# Changing a nanobody against a SufBD core domain protein

The target is a SufBD core domain-containing protein from Candidatus Chisholmbacteria, assigned to the SUF system of iron-sulfur cluster assembly.

Target sequence: MEVRNYKIGENQSKQIVIEGSGQYVVELVGRGARAEIIGALTASGAEELHVDVTTHHRVPDTSADTFIRAVASDRSKVVLSGMIKIFRGAQKTNAFLTENVLIISDRAKADAVPKLEIEADDVRASHAATVSKINEEQLFYLRSRGLSEQSARELIVEGFLDVARKRIKSKKQ

Starting nanobody (VHH) sequence: EVQLVESGGGLVQTGDSLRLSCAASGSVSANDIMAWFRQAPGKQRELVARVLSPEEIHYADFAKVRFTISRDTAKQTVYLQMSSLRPEDTAVYYCAVDRGRDRYWGQGTQVTVSS

Predicted starting complex, target first:
Amino acid sequence: MEVRNYKIGENQSKQIVIEGSGQYVVELVGRGARAEIIGALTASGAEELHVDVTTHHRVPDTSADTFIRAVASDRSKVVLSGMIKIFRGAQKTNAFLTENVLIISDRAKADAVPKLEIEADDVRASHAATVSKINEEQLFYLRSRGLSEQSARELIVEGFLDVARKRIKSKKQ
Amino acid sequence: EVQLVESGGGLVQTGDSLRLSCAASGSVSANDIMAWFRQAPGKQRELVARVLSPEEIHYADFAKVRFTISRDTAKQTVYLQMSSLRPEDTAVYYCAVDRGRDRYWGQGTQVTVSS
């Protein structure tokens, strides 16, 4: 699994877009450093998607917001792992991690495994992880409005992923 | 909305133990962090401990040895077991729930430790 490291210094901001399997390590090493980590991912066929995101808050006044949505279809496997580590002395940290996986087939598998390690008192941190199956009532409603099962599923998947996609800022360079 | 009600405070002597409880009304999910803070007279409110799950607990330095935080997710309740109490532990103890970026507070329960 590929390892990617990011260092974010004093008063720097960076948006990191997760495009596939990998281990992503984000080091917030300067006061005022900010990270936004975003993923909108799909796994199909027999693919195994493994994403591991870690944020290290090493100094005061850093922030990170991790938001990953993934879809597991066919016979694929999705594993989202997340870690927020707030080091001793890293006061005023704001760190949030959200991982949502939508399973849309009976043979697909998923897990979301977030973790917090907090060693500083005056911080705000949270994580939320969900692994859900497609909502049958929503599917029924869309089909009652004339969509095929496939089109209804595609609409639900796109709506689910668009929550993450619309956080992605347009980049020119 | 989350409403929090603390209980278990009181007047105790140096060396005593005391168990605080905080019950949440409304929905508190397994993803929310529950915590205890305290505020002594003339001082700023400070963290005592926070808990998400049994493997995800953080204590302030003064609390690491003498205090134990625990959580009953089914009852939406967090506990603080305090042992070997000292006069400097005298404070109003507040329960808190962190839900994403929001923090909700209880009204507090007084703990007074006499010499």

The site consists largely of target strands, which carry Asp65, Phe96 to Thr98, Pro114, Leu116, Ile118 and Arg124 to Ala129. Target loops add Arg88, Glu119 to Asp121 and Val123.

All structures and binding effects here come from computation rather than measurement. Numbering runs sequentially along each chain, without an antibody scheme. Each candidate is made from, and compared with, the parent sequence, meaning the best design so far.

## Candidate 1: R99K

Problem: In predicted binding, is R99K an improvement or a regression over the starting sequence?

Solution: An improvement, and R99K is carried forward. Neither arginine nor lysine at this CDR3 position holds a steady contact with the target, and both are positive, so the contacts do not explain the gain.

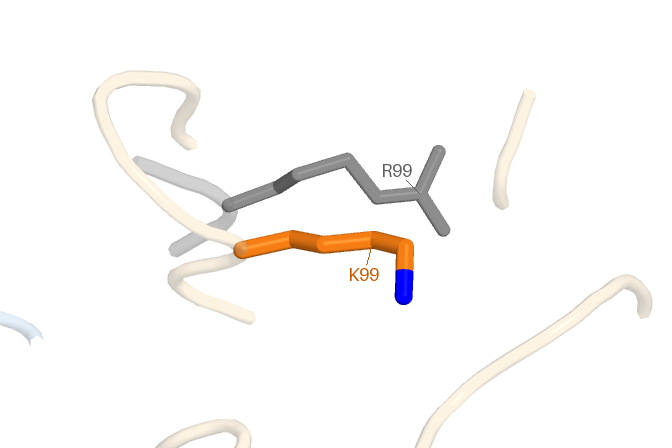
R99K, with no target residue near enough to draw; close-ups show the old side chain in gray, the new in orange and target residues in blue. The close-ups each come from a single predicted structure, whose polar contacts are dashed; the text goes by what most predictions agree on, which may be fewer bonds.

## Candidate 2: G100A

Problem: Would G100A make the binder better?

Solution: Probably not; predicted binding looks unchanged, and the parent sequence stays. Glycine and alanine in CDR3 make the same backbone hydrogen bond to target Ser126, and the added methyl group finds no new partner.

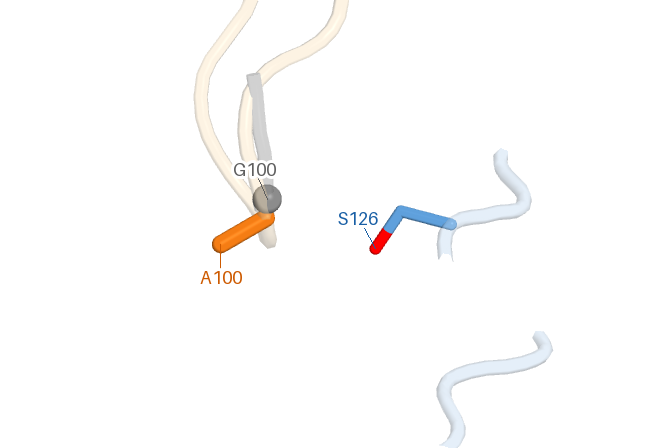
G100A beside target Ser126.

## Candidate 3: L52S and Y59M

Problem: You are deciding whether to order L52S with Y59M. Is it expected to bind better or worse than the parent sequence?

Solution: Worse; predicted binding drops, and neither CDR2 change is kept. Binder Leu52 rests against target His127, whereas the small, polar serine only grazes target Leu116. Methionine loses binder Tyr59's faint touch on target Asp121, and binder His58 loses its hydrogen bond to the target's Ile118 backbone. Either change could be responsible.

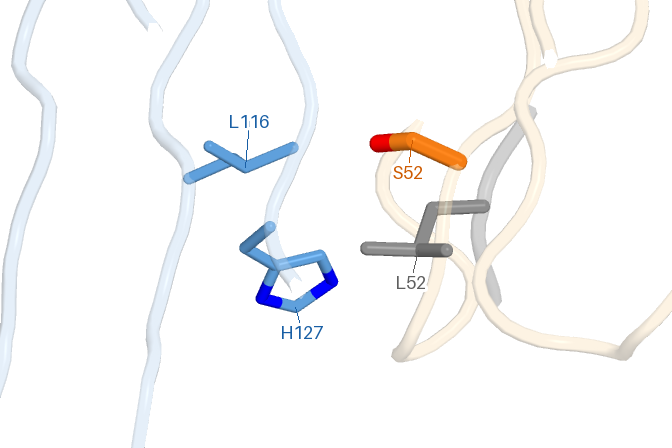
L52S with target Leu116 and His127.

## Candidate 4: N31M and H58N

Problem: Assume N31M and H58N are introduced. Is binding predicted to drop?

Solution: Yes, it is predicted to drop sharply, and both are discarded. In CDR1, methionine firms up a marginal contact with target His127, while binder Leu52 moves from that residue to target Leu116 and Ile118. In CDR2, asparagine keeps His58's hydrogen bond to the target's Ile118 backbone, but loses the ring's packing against Ile118 and Glu119 and its hydrogen bond to Asp121. Those losses are a plausible cause, though neither change is tested alone.

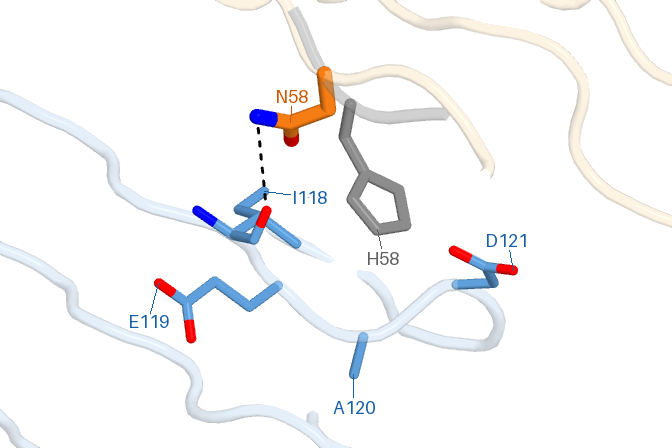
H58N with target Ile118 through Asp121.

## Candidate 5: E56Q and G100W

Problem: Is E56Q with G100W an improvement or a regression?

Solution: A predicted regression, so the parent sequence stands. Binder Gln56 in CDR2 turns a light touch into a hydrogen bond to the target's Leu116 backbone. Binder Trp100 covers target Phe96, Leu97, Ser126 and Ala128 but gives up the backbone hydrogen bond to Ser126. The bulky ring may cost more than it adds, although its effect cannot be separated from that of E56Q.

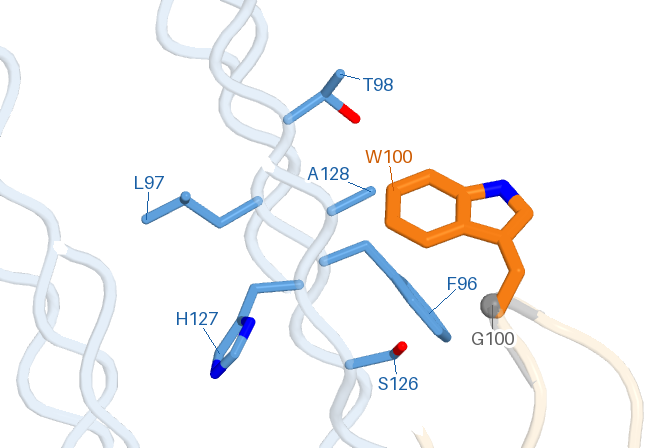
G100W among target Phe96, Leu97, Ser126 and Ala128.

## Candidate 6: D102S

Problem: Would D102S make the binder better?

Solution: Probably not; computed binding looks worse, and the change is dropped. Asp102 in CDR3 only brushes target Arg124, and serine has no lasting contact. Losing a negative charge near that arginine may matter, but the evidence is thin.

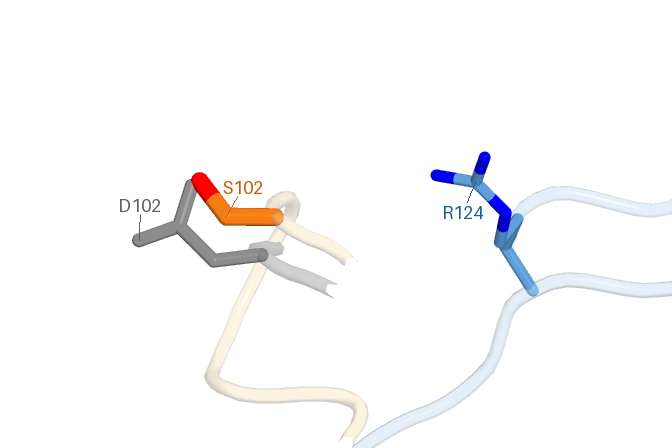
D102S near target Arg124.

## Candidate 7: R101Q

Problem: Before ordering R101Q, should you expect it to bind better or worse?

Solution: Much worse in the prediction, so arginine stays. Arg101 in CDR3 forms a salt bridge with target Asp65, lies against Phe96 and makes a backbone hydrogen bond to Arg124. Glutamine is shorter and neutral, so it cannot supply the salt bridge. That may explain why this candidate cannot be placed reliably on the target.

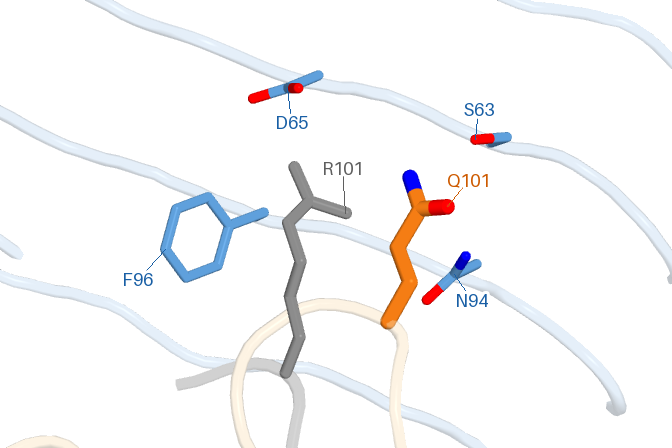
R101Q with target Ser63, Asp65, Asn94 and Phe96.

## Candidate 8: H58F

Problem: Suppose H58F is introduced. Is binding predicted to drop?

Solution: Yes, a steep drop is predicted, and histidine is retained. Binder His58 both packs against the target and hydrogen bonds to its Asp121 and Ile118 backbone. Phenylalanine offers a ring without those polar nitrogens, and no dependable bound arrangement emerges. A ring alone appears insufficient.

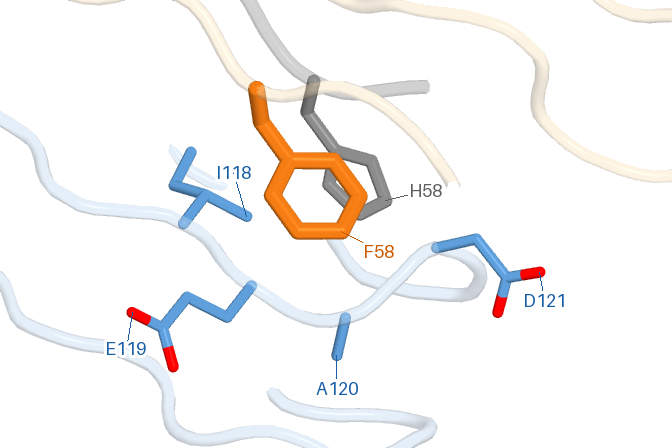
H58F beside target Ile118 through Asp121.

## Candidate 9: G100L and R103H

Problem: Does G100L with R103H count as an improvement or a regression?

Solution: A large predicted regression, and neither is kept. In the parent's CDR3, Gly100 bonds through its backbone to target Ser126, and Arg103 leans on target Arg124 despite their like charges. Histidine might ease that repulsion, but the candidate's placement is too uncertain to show new contacts or single out either change.

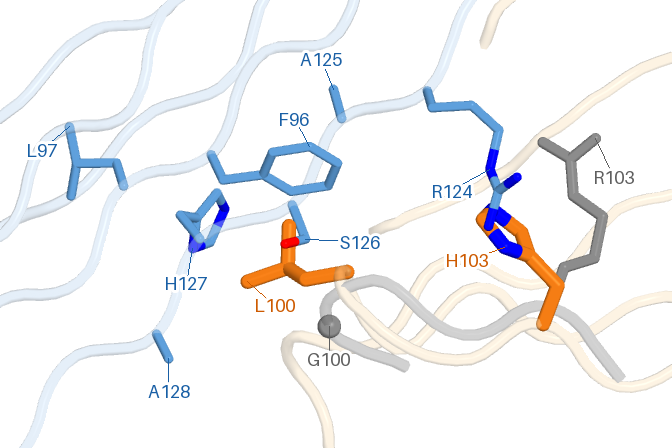
G100L and R103H laid onto the parent's pose, with target Phe96, Leu97 and Arg124 through Ala128.

## Candidate 10: R50K

Problem: Would R50K give a better binder?

Solution: Probably not; predicted binding is far worse, and arginine remains. Arg50 in CDR2 lies against target Ile118 and hydrogen bonds to the backbone of Ala120 and Asp121. With lysine, no convincing complex is found. The charge is preserved, so arginine's broad, flat array of hydrogen bond donors is probably what matters.

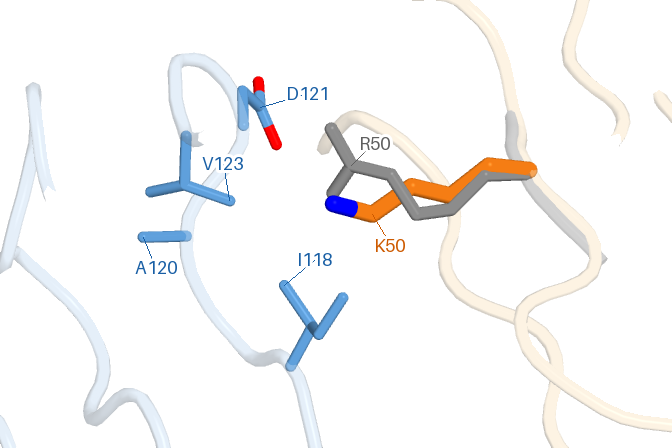
R50K laid onto the parent's pose, with target Ile118, Ala120, Asp121 and Val123.

## Candidate 11: R101S

Problem: You are considering an order for R101S. Is it likely to bind better or worse?

Solution: Far worse; modelled binding falls heavily, and the change is set aside. Serine has neither arginine's charge for target Asp65 nor its length for lying along target Phe96. As with glutamine, the binder's position is left unresolved.

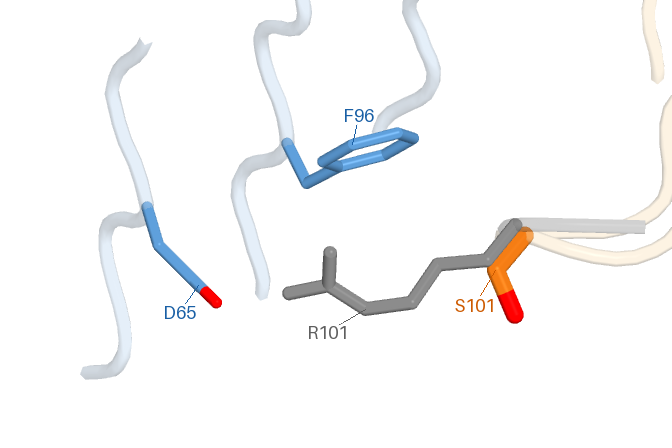
R101S overlaid on the parent's pose, with target Asp65 and Phe96.

## Candidate 12: I57T and G100M

Problem: Assume I57T and G100M are made together. Is binding predicted to drop?

Solution: No, it is predicted to rise, and both join R99K in the parent sequence. Position 57 in CDR2 has no stable target contact before or after. Binder Met100 settles against target Phe96, Ser126, His127 and Ala128 while keeping the backbone hydrogen bond to Ser126, and binder Leu52 trades target His127 for Ile118. Flexible, unbranched methionine may fit where tryptophan and leucine are awkward, but each comes with a second change, so the credit remains uncertain.

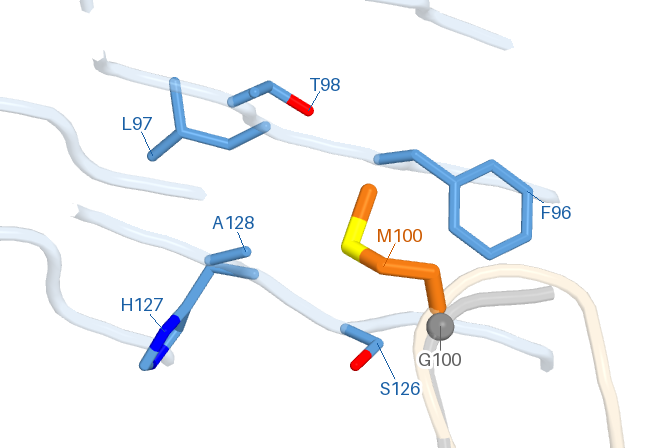
G100M with target Phe96 through Thr98 and Ser126 through Ala128.

## Candidate 13: R50K and H58N

Problem: Is R50K with H58N an improvement or a regression over the parent sequence?

Solution: A severe predicted regression, and neither is adopted. Binder Arg50 and His58 together hold target Ile118 through Asp121 by packing and hydrogen bonds. Replacing both yields no trustworthy bound structure. R50K is already very damaging alone, so the share due to H58N is unknown.

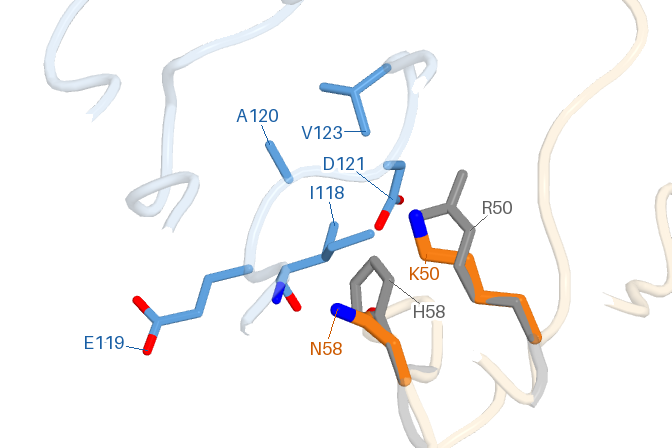
H58N and R50K laid onto the parent's pose, with target Ile118 through Asp121 and Val123.

## Candidate 14: L52V

Problem: Would L52V make the binder better?

Solution: Probably not; computed binding stays about level, so leucine remains. Binder Leu52 contacts target Ile118, and valine contacts both Leu116 and Ile118. Either aliphatic side chain seems to suit this hydrophobic patch.

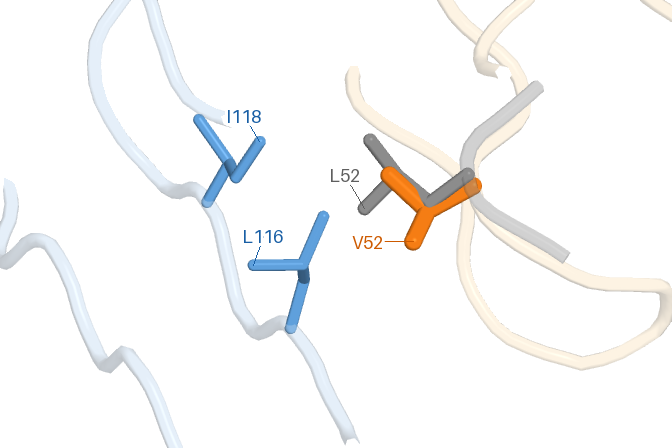
L52V with target Leu116 and Ile118.

## Candidate 15: N31L

Problem: If you order N31L, should you expect better or worse binding?

Solution: Better; predicted binding improves, and N31L enters the parent sequence. Asn31 in CDR1 rests only on target His127, while leucine also reaches Pro114, Ala128 and Ala129. A hydrocarbon side chain probably matches this largely nonpolar surface better than an amide does.

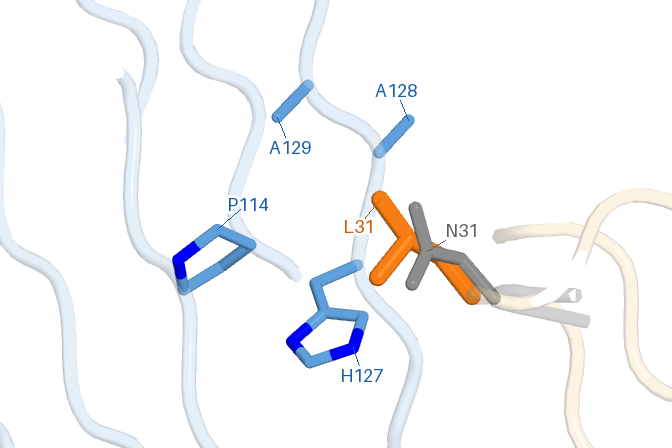
N31L with target Pro114, His127, Ala128 and Ala129.

## Candidate 16: R101Y

Problem: Suppose R101Y is made. Is binding predicted to drop?

Solution: Yes, it is predicted to drop greatly, and the parent sequence is kept. Tyrosine merely skims target Arg124, losing arginine's backbone hydrogen bond there, its salt bridge to Asp65 and its packing against Phe96. The binder shifts: its Leu31 leaves target Pro114 and Ala129 and gains a backbone hydrogen bond to Ser126, while its Ile33 moves from target Leu116 to Arg124 and Ala125. These new contacts apparently do not compensate.

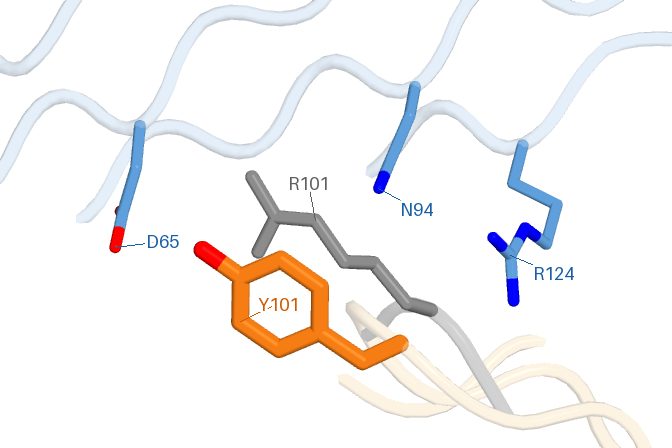
R101Y with the old binder laid onto the new pose, beside target Asp65, Asn94 and Arg124.

## Candidate 17: K99M

Problem: In terms of binding, is K99M an improvement or a regression?

Solution: A predicted regression, so lysine stays. Both side chains only graze target Ser126. Elsewhere, binder His58 gains packing against target Asp121 but loses its hydrogen bond to the Ile118 backbone. The effect may be indirect, since the local contacts do not account for it.

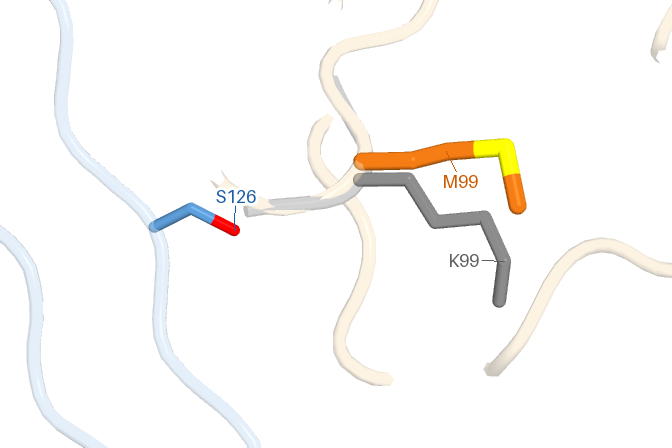
K99M near target Ser126.

## Candidate 18: L31E and R101K

Problem: Would L31E with R101K make the binder better?

Solution: Probably not; predicted binding looks far worse, and both are rejected. Binder Glu31 keeps contact with target His127 and hydrogen bonds to the Ala129 backbone, but loses leucine's packing against Pro114, Ala128 and Ala129. Binder Leu52 also loses its packing against target Leu116, as does binder His58 against target Ile118. Binder Lys101 preserves arginine's contacts, which suggests that a charge on the nonpolar patch is the larger problem, although R101K is not tested alone.

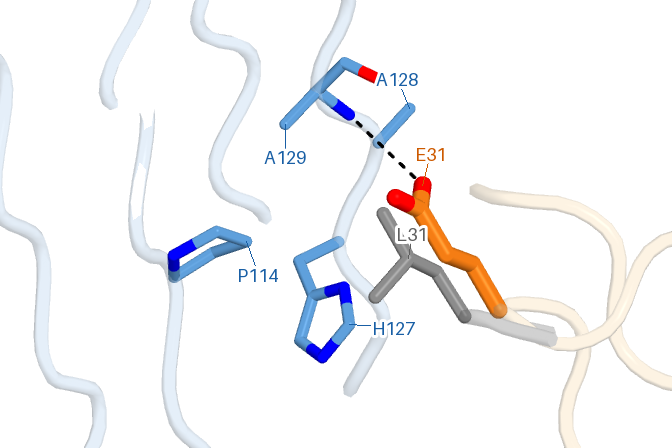
L31E with target Pro114, His127, Ala128 and Ala129.

## The resulting design: N31L, I57T, R99K and G100M

Candidate 15 is the best overall. It is predicted to bind far better than the starting nanobody, and its interface is modelled with confidence.

Final sequence: EVQLVESGGGLVQTGDSLRLSCAASGSVSALDIMAWFRQAPGKQRELVARVLSPEETHYADFAKVRFTISRDTAKQTVYLQMSSLRPEDTAVYYCAVDKMRDRYWGQGTQVTVSS

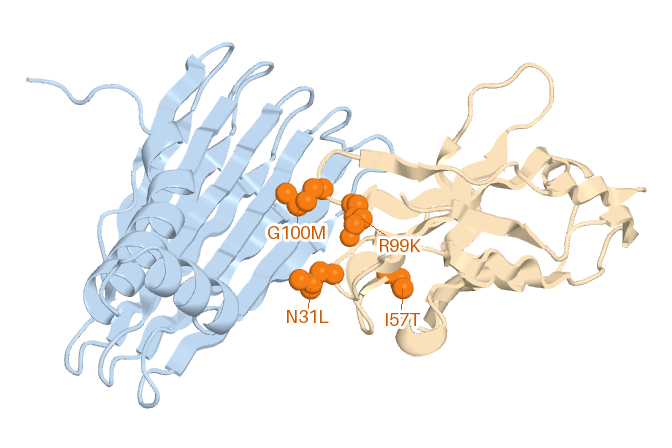
The final complex, with the target in pale blue, the binder in pale orange and side chains that differ from the start as orange spheres.

## What this target wants from a binder

The predictions favor keeping binder Arg50, His58 and Arg101 as polar anchors. Arg50 donates hydrogen bonds to the target's Ala120 and Asp121 backbone, His58 combines packing and hydrogen bonding along target Ile118 to Asp121, and Arg101 lays a long, positive side chain across target Phe96 to reach Asp65.

Around these anchors, they favor hydrophobic packing: leucine at binder position 31 against target Pro114 and His127 to Ala129, and leucine or valine at 52 against target Leu116 and Ile118. Methionine at 100, favored together with threonine at 57, adds packing while preserving the backbone bond to target Ser126. Binder Lys99 and Asp102 are also preferred, despite little direct contact.

The predictions argue against lysine at 50, phenylalanine at 58 and neutral side chains at 101. More tentatively, because these come from paired changes, they disfavor glutamate at 31, serine at 52, asparagine at 58, and tryptophan or leucine at 100.